Antibody Fv variants against a DUF2249 domain-containing protein

The target was a DUF2249 domain-containing protein from Bacillales: MTNYAATVIVTEYPPHLKHKAIFETFKKLQPSEAMLIVNDHDPIPLRYQLDSMYENKFDWEYIEQGPDVFQIKIEKI

The starting Fv, numbered sequentially along each chain, was: VH: QVQLVQSGAEVKKPGASVKVSCKAFGYTFTDDIIHWVRQAPGQGLEWVGWIITIIGKTNYAQKFQGRVTMTRDTSISTAYMELSRLRSDDTAVYYCARLGVLDIDSIIWGQGTMVTVSS VL: DIQMTQSPSSVSASVGDRVTIACRASESVGTNLNWYQQRPGKAPQLLIYAASHLGSGVPSRFSGSGSGTDFTLTINSLQPEDFATYYCQQERKPPVTFGGGTKLEIK

All structures and effects on binding described here were computed predictions, and none was measured in a laboratory.

The first trial changed D to S at heavy-chain position 103, in CDR-H3, and predicted affinity stayed about level with the start. Both side chains rested against target P15, suggesting that this contact did not need a negative charge. Light-chain N32 lost its contact with target D42 at no evident cost. The starting design remained the current lead.

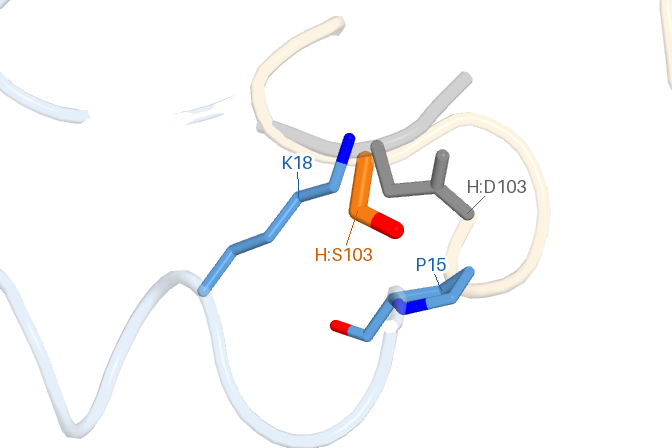
Heavy-chain D to S at position 103 near target P15 and K18, with the old side chain gray, the new one orange and target residues blue. Here and below, any dashes link polar atoms that lie close in one sampled model; the discussion ignores those that don't recur across predictions.

Changing E to R at light-chain position 91, in CDR-L3, made predicted affinity far lower. E91 had hydrogen-bonded to target Y48 through its backbone. The variant could not be placed reliably on the target, so no contacts explained the loss, though the reversed charge or longer side chain may have disturbed the loop.

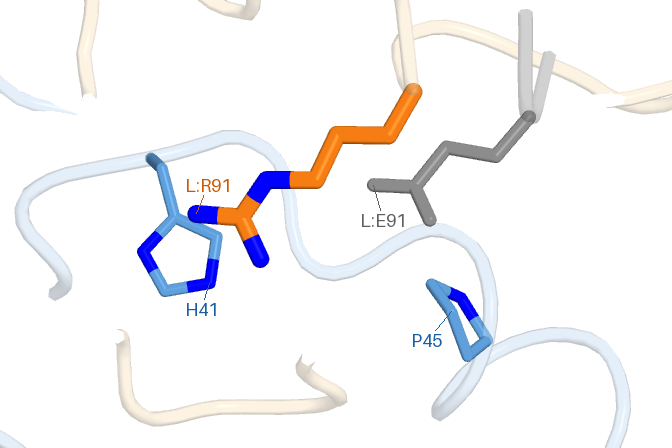
Light-chain E to R at position 91, with target H41 and P45.

With L to K at heavy-chain position 102, in CDR-H3, predicted affinity was much lower. The leucine had nestled among target H19, I22 and L46, whereas the lysine variant had no dependable binding geometry. This largely nonpolar patch probably offered little to repay the cost of burying a charge.

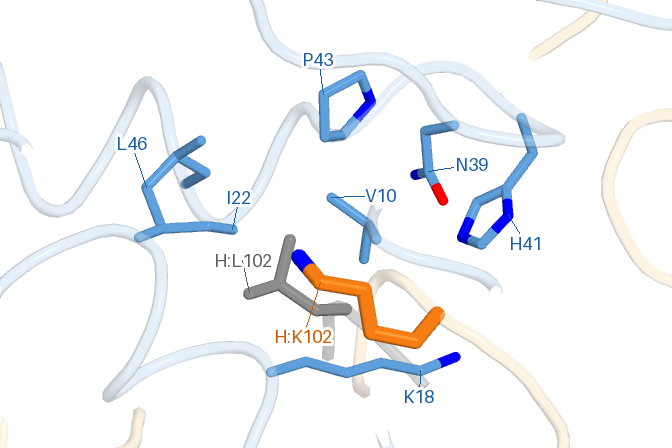
Heavy-chain L to K at position 102, with target V10, K18, I22, N39, H41, P43 and L46.

The next trial, D to Y at heavy-chain position 31 in CDR-H1, left predicted affinity essentially unchanged. The aspartate had touched and hydrogen-bonded to target H19, while its backbone bonded to target Q49. Tyrosine gave up those bonds and lay across target H19, K20 and F23, a broader contact that may have made up the difference. The change was not kept.

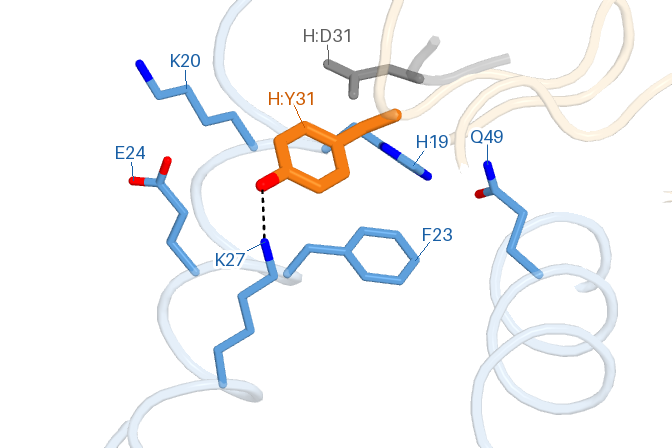
Heavy-chain D to Y at position 31, with target H19, K20, F23, E24, K27 and Q49.

Changing H to K at light-chain position 53, in CDR-L2, gave higher predicted affinity. Histidine had only grazed target D40, P67 and D68, but the longer, positively charged lysine formed a salt bridge with D68. That pairing apparently outweighed a lost contact between light-chain A50 and target H41. This variant became the current lead.

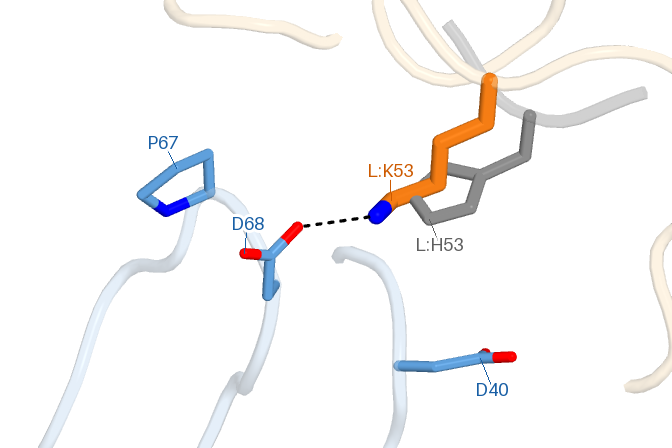
Light-chain H to K at position 53, with target D40, P67 and D68.

On that background, D to Y at heavy-chain position 32, in CDR-H1, sent predicted affinity far lower. The aspartate had scarcely reached target Q49, while tyrosine met target H19 and hydrogen-bonded to it. Nearby, heavy-chain D31 traded its side-chain bond to H19 for a backbone one. Heavy-chain I33 and I55 lost target P45 and S52, respectively, and heavy-chain I52 gained target S52 and M53. The ring may have displaced its neighbours, but this mixed exchange did not explain so large a drop.

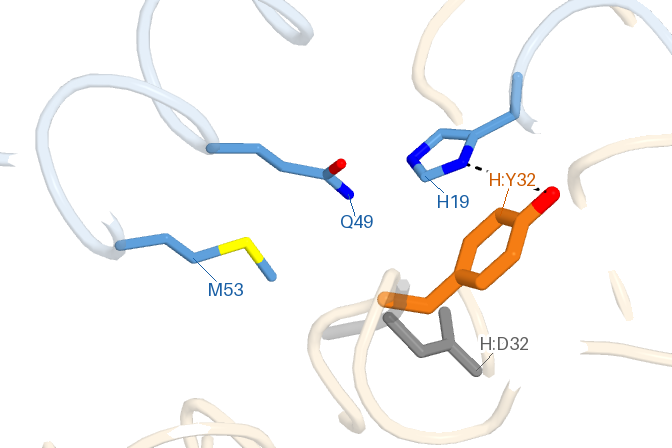
Heavy-chain D to Y at position 32, with target H19, Q49 and M53 and the old binder overlaid on the new pose.

After I to N at heavy-chain position 55, in CDR-H2, predicted affinity was higher. Isoleucine had simply leaned on S52, in a target helix. Asparagine hydrogen-bonded to both the side chain and the backbone of that serine, and heavy-chain K57 gained a bond to its backbone too. A polar partner seemed to suit the serine better. The change joined light-chain K53 in the current lead.

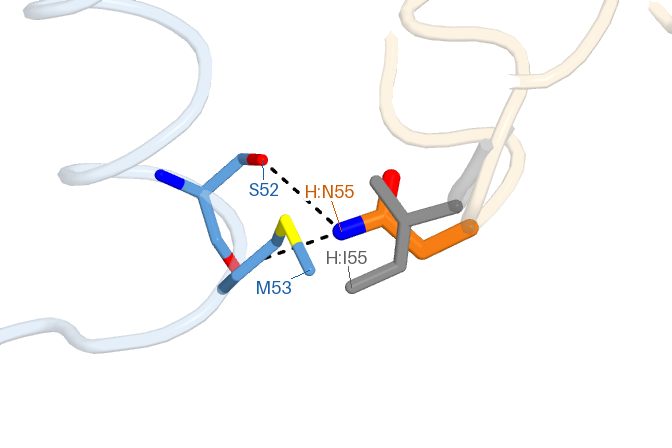
Heavy-chain I to N at position 55, with target S52 and M53.

A change of D to E at heavy-chain position 31 made no appreciable difference to predicted affinity. The longer acid still touched target H19 but lacked the hydrogen bonds to target H19 and Q49. Heavy-chain I52 picked up a contact with Q49, perhaps compensating. The current lead kept D31.

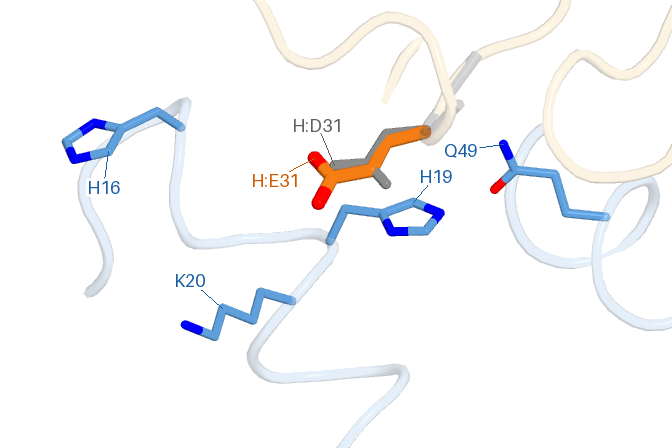
Heavy-chain D to E at position 31, with target H16, H19, K20 and Q49.

The trial of V to W at heavy-chain position 101, in CDR-H3, gave much lower predicted affinity. Tryptophan preserved the backbone hydrogen bond to target H41 and added contacts with target H19, P45, L46 and Q49. However, light-chain N32 came away from target D42, and light-chain E91 from target I44. The bulky ring may have made its own contacts at the expense of the light chain's fit.

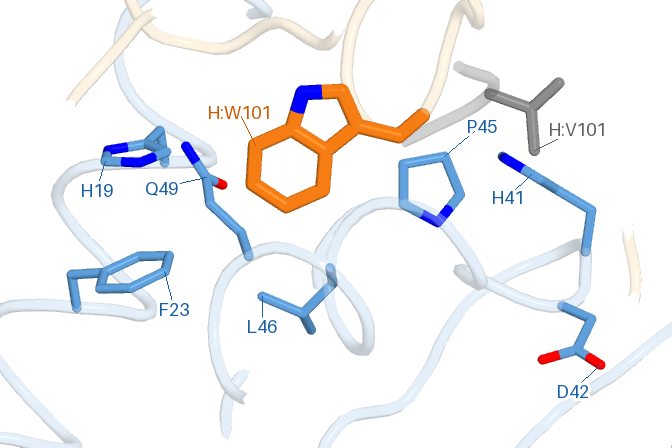
Heavy-chain V to W at position 101, with target H19, F23, H41, D42, P45, L46 and Q49.

For P to R at light-chain position 94, in CDR-L3, predicted affinity was also far lower. Arginine retained the contact with target Y48 and added a hydrogen bond to target S52, while other binder residues gained contacts with target K18, H41 and D42. Against that, heavy-chain D31 lost its hold on target H19, and heavy-chain I33 left target P45. Proline restricts the backbone, so removing it may have altered how the Fv was seated.

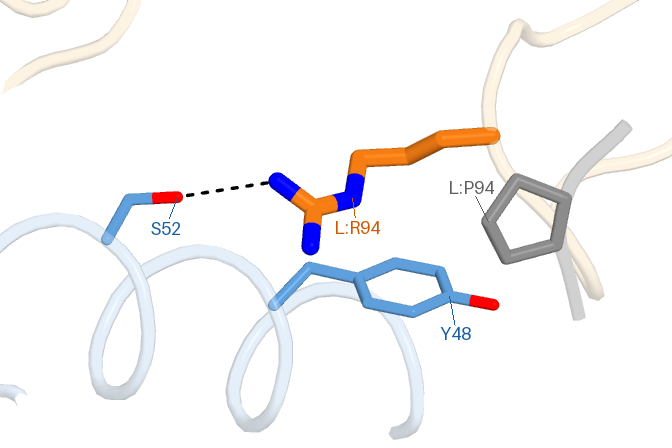
Light-chain P to R at position 94, with target Y48 and S52.

With I to M at heavy-chain position 54, in CDR-H2, predicted affinity held about steady. Either residue lay against target M53, which suggested that the two hydrophobic side chains served similarly despite their different shapes. The isoleucine was retained.

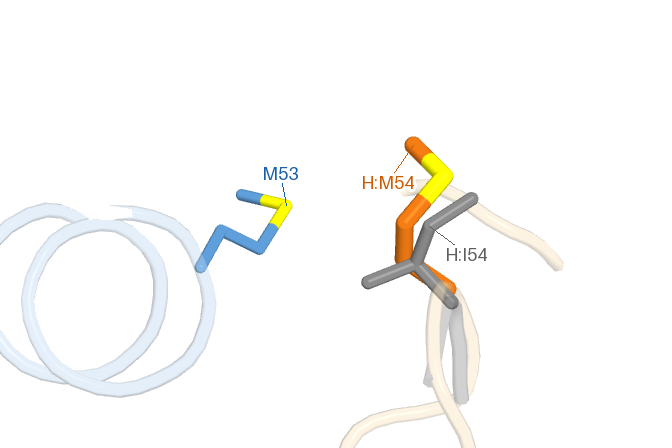
Heavy-chain I to M at position 54, with target M53.

In the framework, Y to T at light-chain position 49 left predicted affinity much as it was. The tyrosine had contacted target H41, whereas the smaller threonine found no lasting partner. Light-chain K53 may have filled in, since it now touched H41 and hydrogen-bonded to the backbone of target D40. The change was not carried forward.

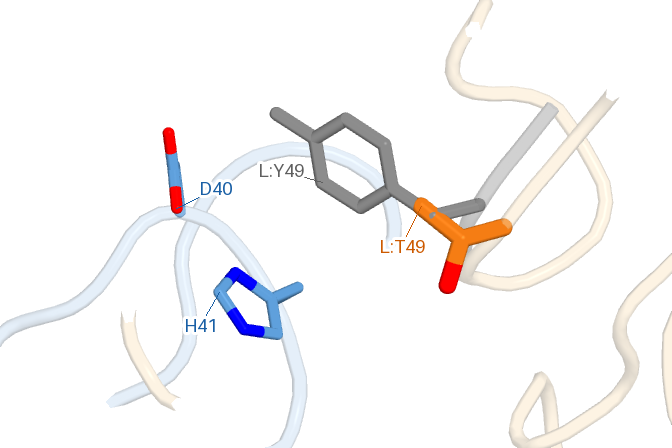
Light-chain Y to T at position 49, with target D40 and H41.

Changing G to F at heavy-chain position 100, in CDR-H3, resulted in far lower predicted affinity. Glycine had just brushed target P45. Phenylalanine pressed against it, and the Fv shifted on the target. Heavy-chain I33 lost target P45 and Y48, while heavy-chain D31 exchanged its hydrogen bond to target H19 for contact with target F23 and a salt bridge to target K27. The original arrangement probably had no room for a ring here.

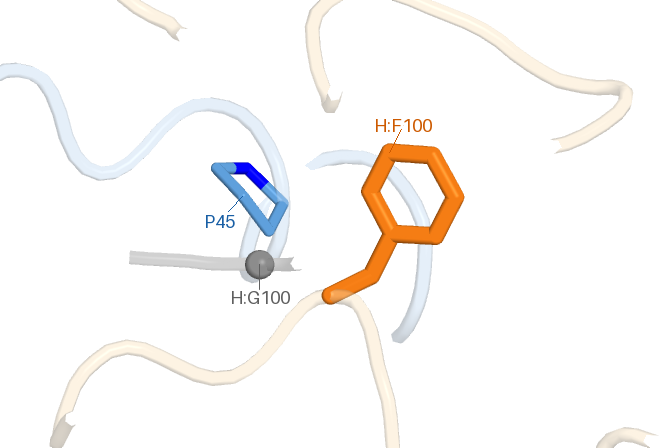
Heavy-chain G to F at position 100, with target P45.

When the change was D to A at heavy-chain position 31, predicted affinity was lower. Alanine still touched target H19 but made neither hydrogen bond, to H19 or to target Q49, although heavy-chain L102 gained a backbone bond to target H41. Tyrosine and glutamate had shed the same bonds without penalty, so their loss alone was an unlikely cause. Alanine may have been too small to offer enough contact in return.

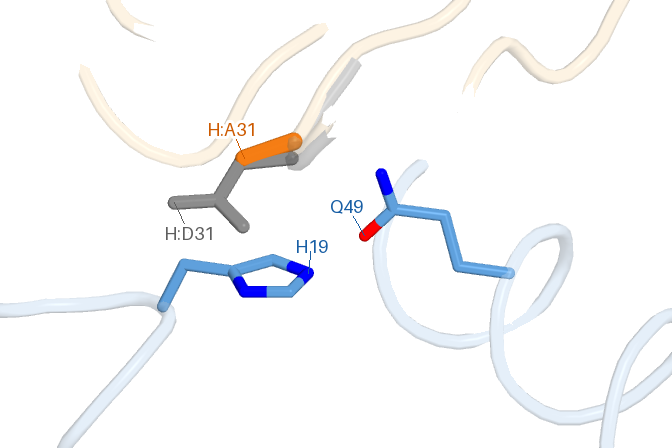
Heavy-chain D to A at position 31, with target H19 and Q49.

With N to T at heavy-chain position 55, predicted affinity came out higher than for the current lead. Threonine kept the hydrogen bond to the side chain of target S52, gave up the one to its backbone, and fitted against target S52 and M53. Heavy-chain I52 gained contacts with target Y48 and S52, and heavy-chain D31 switched to a backbone bond with target H19. Heavy-chain I33 lost target Y48, and light-chain E91 lost target I44. With a hydroxyl and a methyl group, threonine plausibly combined asparagine's polarity with some of isoleucine's close fit. The change was kept.

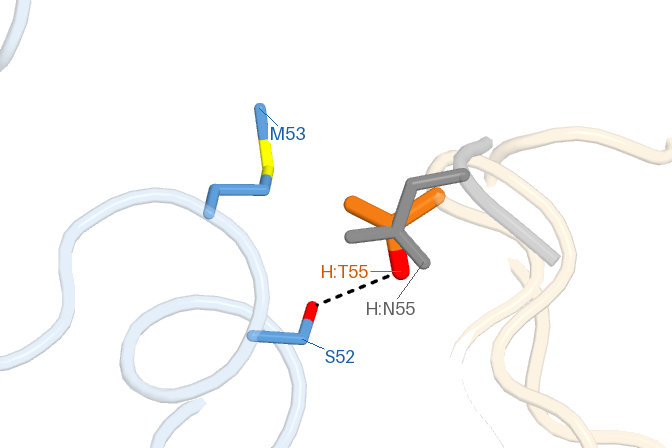
Heavy-chain N to T at position 55, with target S52 and M53.

The best design overall carried light-chain K53 and heavy-chain T55. Its interface was modelled with confidence, and its predicted affinity was far higher than that of the start. Its sequence was: VH: QVQLVQSGAEVKKPGASVKVSCKAFGYTFTDDIIHWVRQAPGQGLEWVGWIITITGKTNYAQKFQGRVTMTRDTSISTAYMELSRLRSDDTAVYYCARLGVLDIDSIIWGQGTMVTVSS VL: DIQMTQSPSSVSASVGDRVTIACRASESVGTNLNWYQQRPGKAPQLLIYAASKLGSGVPSRFSGSGSGTDFTLTINSLQPEDFATYYCQQERKPPVTFGGGTKLEIK

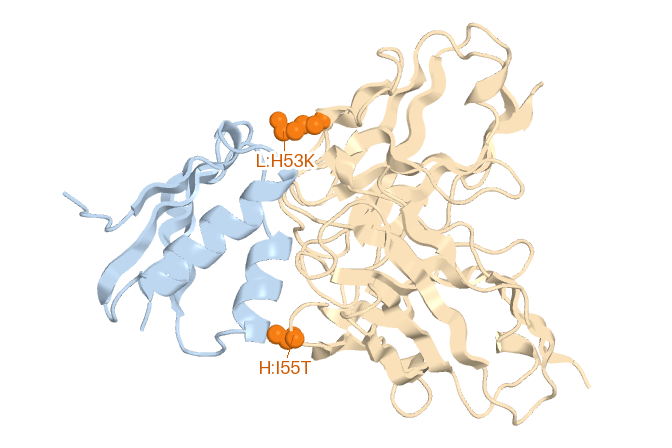
The whole final complex, with the target pale blue, the binder pale orange and the side chains that differ from the start as orange spheres.

Against this target, the predictions favored a positive side chain at light-chain position 53, long enough to reach target D68, and a compact hydrogen-bonding one at heavy-chain position 55, beside target S52, where T ranked above N and N above I. Mostly hydrophobic residues covered the target's helical stretch from P45 to M53, including heavy-chain I33, W50, I52 and I54 and light-chain P94. Hydrogen bonds from heavy-chain K57, light-chain R92 and light-chain N32 reached target S52, Y48 and D42, respectively. Beside target H19, the predictions preferred nonpolar leucine to lysine at heavy-chain position 102, and D, E or Y to alanine at heavy-chain position 31. Heavy-chain positions 54 and 103 and light-chain position 49 each tolerated the one alternative tried.

The changes to avoid, by these predictions, were large aromatic rings at heavy-chain positions 32, 100 and 101, lysine at heavy-chain position 102, and arginine at light-chain positions 91 and 94. Several of these added contacts of their own yet gave far lower predicted affinity, so the predictions favored matching a nearby target residue's chemistry over adding bulk.